# Side-chain swaps in an antibody Fv against an actinomycete cupin domain

Target, a cupin domain from Actinomycetes: MTPMDPVTRELLLTAPVEPLTVDRIEVRRITMAPGTAPGAHTHNGPVVGTVLEGSVLVQVGDEEPRILRAGDPFYEPADVPVPHFDALEDGVVFLACFPLPPGQDAELTMLP

Starting Fv, numbered sequentially along each chain: VH: EVTLKESGPALVKPTQTLTLTCTFSGFSLSTKGMAVGWIRQPPGKALEWLANIYRNDVELYNPSLKNRLTISKDTSKNQVVLTMTNMDPVDTATYYCARGYKQIFDVWGQGTMVTVSS VL: DIQMTQSPSSLSASVGDRVTITCLASEDINNYLAWYQQKPGKAPKLLIYAASKLQSGVPSRFSGSGSGTDYTLTISSLQPEDFATYYCQQNFGLSWTFGGGTKVEIK

All structures and binding effects were predicted by computation, and none was measured.

## Design 1: VH Q103S

VH Q103, in CDR-H3, lay against target Q59 and D62 and hydrogen-bonded to the E63 backbone. Judged against the starting Fv, the Q103S variant's predicted hold on the target was looser. Serine hydrogen-bonded to target Q59 and the D62 backbone, but these bonds apparently could not replace the longer side chain's packing. The starting Fv remained the working design.

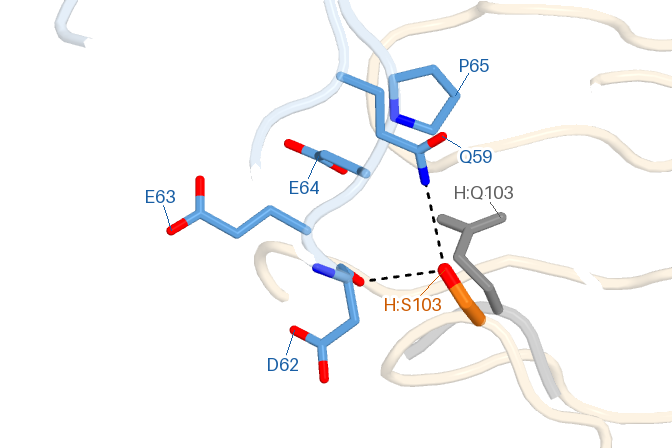
VH Q103S, with the old side chain in gray, the new in orange, and target Q59 and D62 to P65 in blue. These views use one predicted model apiece and draw its polar contacts as dashes; the text goes by what most predictions agree on, which may be fewer bonds.

## Design 2: VH G33R and Q103T

VH G33, in CDR-H1, hydrogen-bonded through its backbone to target E64, while VH Q103 touched target Q59, D62 and E63. The variant carrying G33R and Q103T was predicted to bind far worse. It could not be placed reliably on the target. Arginine may have crowded the close approach that glycine allowed, although neither swap was tested alone.

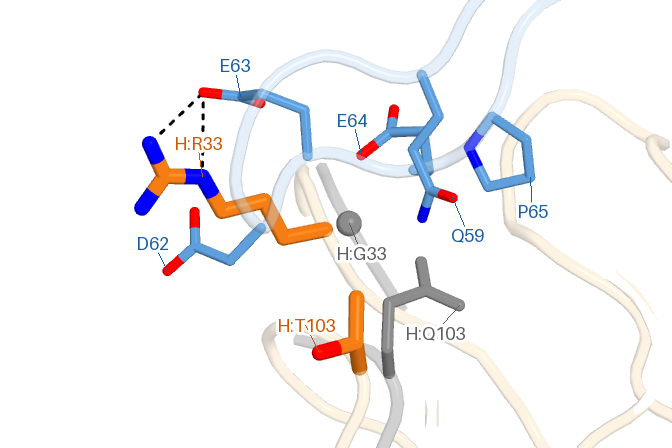
VH Q103T and G33R with target Q59 and D62 to P65.

## Design 3: VH Y54W, Q103K and I104P; VL F92L

Besides VH Q103, these swaps replaced VH Y54 (CDR-H2), which rested on target E64 and P65, and VH I104, which had no stable contact. VL F92 (CDR-L3) had touched target A40 and P83, its backbone bonding to target H84. Together, the swaps sharply lowered predicted affinity. No dependable binding geometry emerged, possibly because proline distorted CDR-H3.

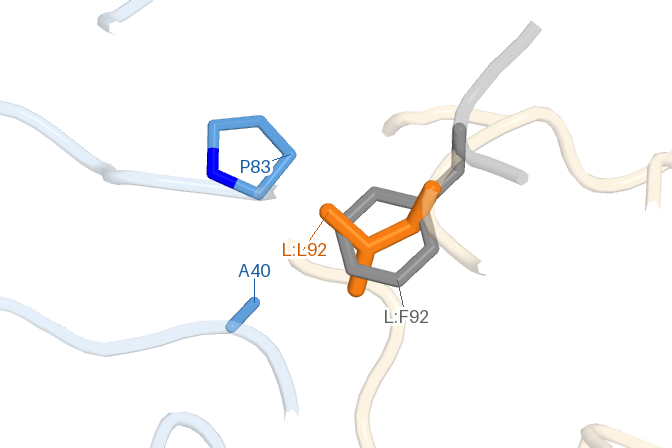
VL F92L with target A40 and P83.

## Design 4: VH Y54W, L60I and Q103M; VL F92L

VH Y54W and VL F92L returned, now with methionine replacing VH Q103 and isoleucine replacing VH L60, which grazed target L57 and P65. Compared with the working design, the modelled hold was firmer, and all four swaps were carried forward.

VH W54 still covered target E64 and P65, and VH I60 made no lasting contact. VH M103 packed against target Q59 and D62 without glutamine's hydrogen bond. VL L92 met target P81 and P83, while the unchanged VL L94 gained target Q59 and P65. Better nonpolar fit may have outweighed the lost hydrogen bonds, though no single swap could be credited.

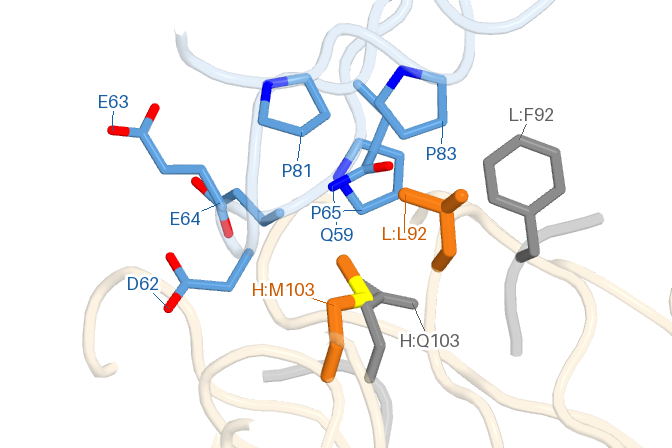
VH Q103M and VL F92L with target residues including Q59, D62, P81 and P83.

## Design 5: VH V58W; VL L94F

VH V58 (CDR-H2) rested on target P65, and VL L94 (CDR-L3) sat among target Q59, P65 and H84. With both made aromatic, the Fv was expected to bind far worse. Its position on the target was uncertain, but two larger rings might have overfilled the space around that proline.

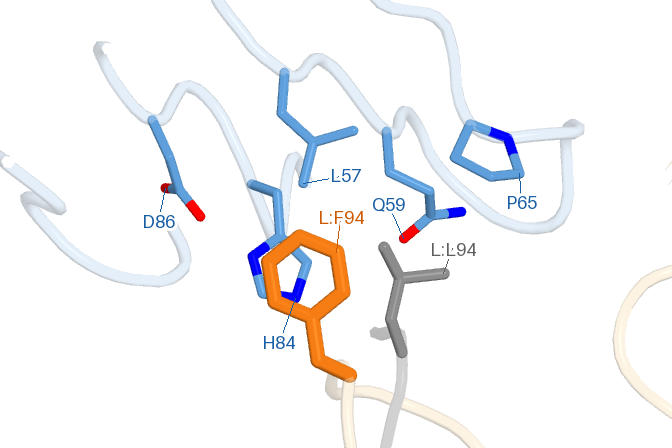
VL L94F overlaid on the earlier pose, with target L57, Q59, P65, H84 and D86.

## Design 6: VH I60L and M103Q; VL L92F and L94I

Three reversions accompanied VL L94I. VH I60 had no regular partner, VH M103 touched target Q59 and D62, and the two VL leucines together covered target Q59, P65, P81, P83 and H84. The swaps greatly reduced computed affinity.

VH Q103 bonded to the target backbone at D62 and E63, and VL F92 met target A40, P83 and L111. VL I94 kept only target H84. Branching nearer the backbone may have spoiled leucine's fit, although the reversions could also have contributed.

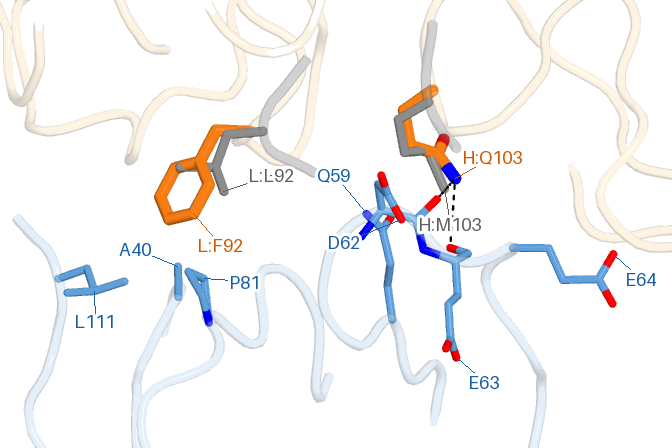
VH M103Q and VL L92F with target residues including A40, Q59, D62, E63 and L111.

## Design 7: VH W54N; VL L94K

Polar residues replaced VH W54, which covered target E64 and P65, and VL L94, which touched target Q59, P65 and H84. Relative to the working design, the predicted grip was much looser. The complex was too uncertain to assign contacts, but losing hydrophobic cover around target P65 offered a plausible explanation.

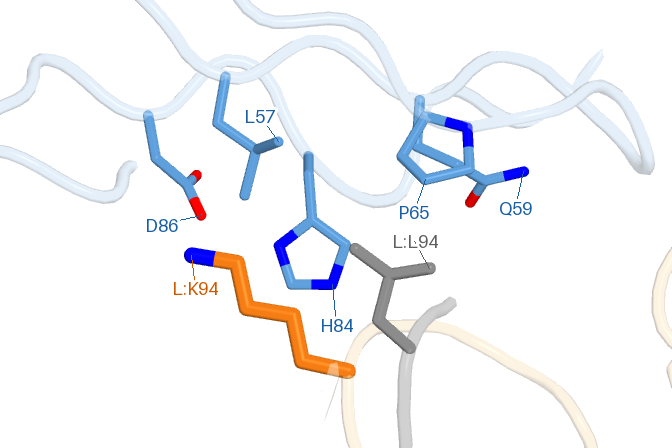
VL L94K superimposed on the earlier pose, with target L57, Q59, P65, H84 and D86.

## Design 8: VL G93F

VL G93, between the two CDR-L3 leucines, only brushed target Q59, P83 and H84. The G93F variant was predicted to bind worse. The ring merely grazed target H84, and neighbouring VL L94 lost target Q59 and P65. VL N30 also shifted from target P81 to L111. Glycine probably permitted a loop shape that seated its neighbour well.

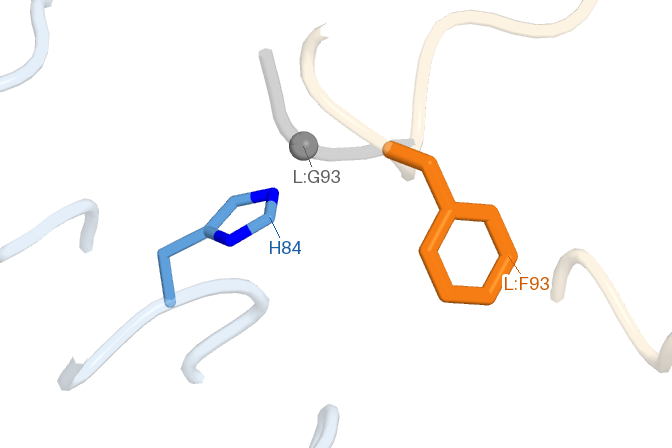
VL G93F near target H84, with the earlier binder overlaid on the new pose.

## Design 9: VH M34R, W54H and N56F; VL L94Y

VH M34 (CDR-H1) skimmed target E64, VH W54 covered target E64 and P65, and VH N56 bonded to that proline's backbone. VL L94 touched target Q59, P65 and H84. Swapping all four lowered modelled affinity steeply. No trustworthy arrangement was found. Phenylalanine could not supply asparagine's side-chain hydrogen bond, but that was only one possible cause.

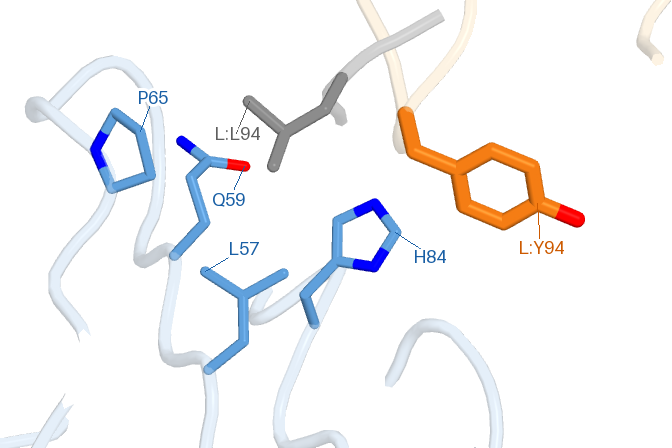
VL L94Y placed on the earlier pose, with target L57, Q59, P65 and H84.

## Design 10: VH V58F

VH V58, in contact with target P65, was now swapped alone. Against the working design, the V58F variant's computed hold was looser. Phenylalanine reached target L57 and I67 as well as P65, but the Fv sat differently. Accommodating the ring may have displaced it from a more favorable position.

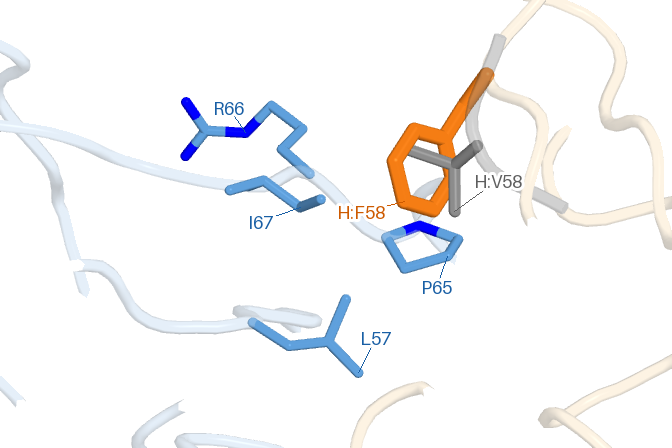
VH V58F with target L57, P65, R66 and I67.

## Design 11: VL E27R

VL E27, in CDR-L1, lay just within reach of the target's last residue, P112. The E27R variant was predicted to bind better and became the working design. Arginine likewise only grazed target P112, so direct contacts did not explain the gain. Reversing the charge probably suited this acidic target, including the nearby carboxyl end of the modelled chain.

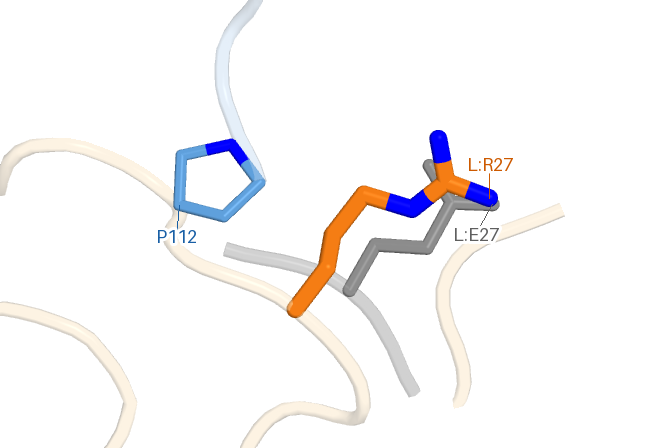
VL E27R beside target P112.

## Design 12: VL Y32E and L94N

VL Y32 (CDR-L1) leaned on target G61, D62 and P81, and VL L94 on target Q59, P65 and H84. The two swaps cut predicted affinity substantially. New contacts could not be established with confidence. Target D62 may have repelled the glutamate, while both replacements offered less nonpolar surface.

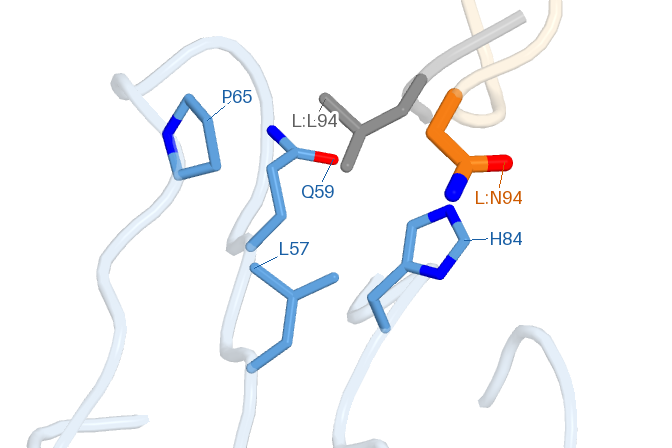
VL L94N overlaid on the earlier pose, with target L57, Q59, P65 and H84.

## Design 13: VL S95A

VL S95, in CDR-L3, had no persistent contact with the target. Judged against the working design, the S95A variant's modelled hold was far looser. Alanine made no stable contact either, but VL L94 lost target Q59, VH K102 lost a salt bridge to target E63, and the CDR-L1 contacts rearranged. The serine hydroxyl may have supported the loop from within the Fv.

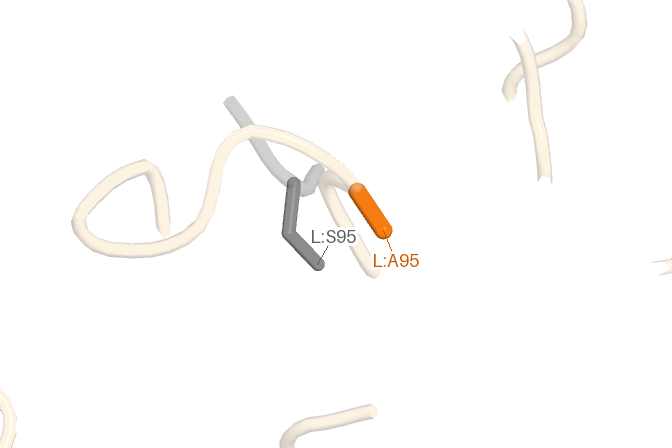
VL S95A, with the earlier binder overlaid on the new pose and no target residue close enough to draw.

## Design 14: VH A35F and F105L

Neither VH A35 (CDR-H1) nor VH F105 (CDR-H3) touched the target consistently. The variant with A35F and F105L was expected to bind better, and both swaps were kept. The new residues also lacked steady contacts, but VL L94 gained target L57, while VH K102 lost a salt bridge to target D62. Enlarging one side chain and shrinking the other may have repacked the support beneath the loops.

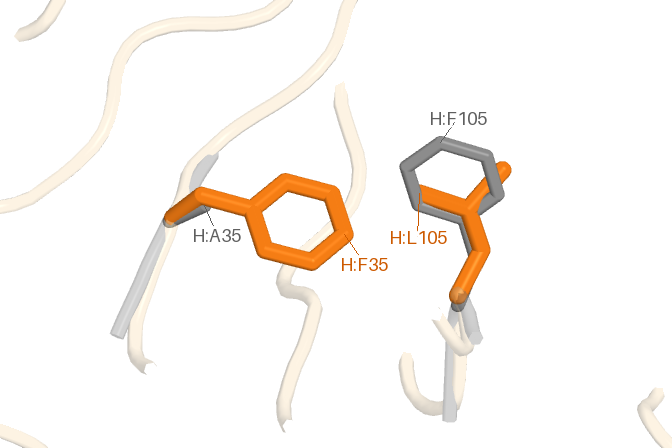
VH A35F and F105L, with no target residue near enough to show.

## Design 15: VL R27M and D28Y

By this stage, VL R27 hydrogen-bonded to the backbone of target L111 and P112, and VL D28 rested on that proline. R27M with D28Y left predicted affinity about unchanged, and the working design was retained. VL M27 only brushed those target residues, whereas VL Y28 packed against target P112 and formed a backbone-to-backbone hydrogen bond with it. A gain at one position may have offset a loss at the other.

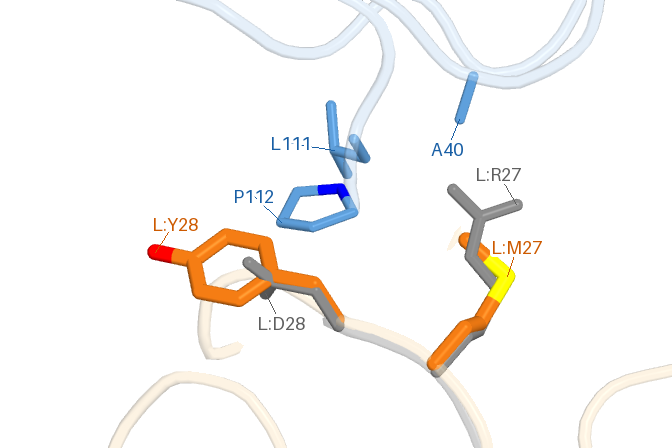
VL D28Y and R27M with target A40, L111 and P112.

## The final Fv and the target's preferences

Design 14 was the best overall, with far stronger predicted binding than the starting Fv. It carried VH A35F, Y54W, L60I, Q103M and F105L, together with VL E27R and F92L.

Final sequence: VH: EVTLKESGPALVKPTQTLTLTCTFSGFSLSTKGMFVGWIRQPPGKALEWLANIWRNDVEIYNPSLKNRLTISKDTSKNQVVLTMTNMDPVDTATYYCARGYKMILDVWGQGTMVTVSS VL: DIQMTQSPSSLSASVGDRVTITCLASRDINNYLAWYQQKPGKAPKLLIYAASKLQSGVPSRFSGSGSGTDYTLTISSLQPEDFATYYCQQNLGLSWTFGGGTKVEIK

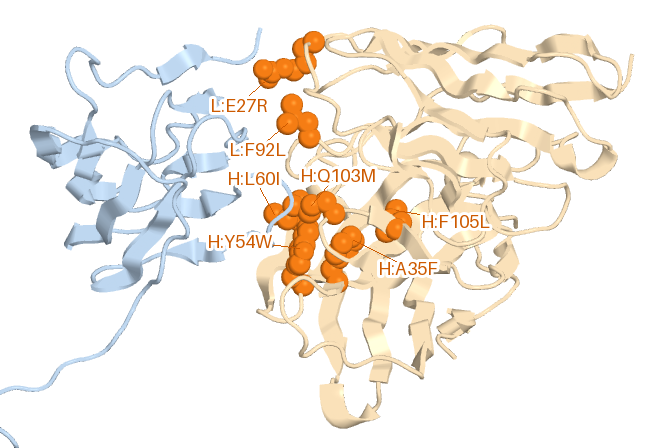
The final complex, with the target in pale blue, the Fv in pale orange, and side chains that differ from the start as orange spheres.

Along the target's acidic loop from D62 to P65, the predictions favored packing combined with polar anchors. Aromatic VH W54, compact VH V58 and long, uncharged VH M103 supplied packing, alongside VH K102. The VH G33 backbone and positively charged VH R55 held target E64, and VH N56 bonded to the target backbone at P65.

On the neighbouring surface, they favored leucines: VL L94 against target P65 and strand residues L57, Q59 and H84, and VL L92 against target P83 and L111. Every design that replaced VL L94 fared far worse in the models, although each included other swaps. Aromatic VL Y32 covered target G61 and P81, and near the target's C-terminus, arginine was preferred to glutamate at VL 27.

The predictions argued against aromatic bulk at VH 58 or VL 93, a short polar residue at VH 103, and removal of the VL S95 hydroxyl. They favored keeping the residues that appeared to position the contact loops, namely VL G93 and S95 and the pair VH F35 and L105.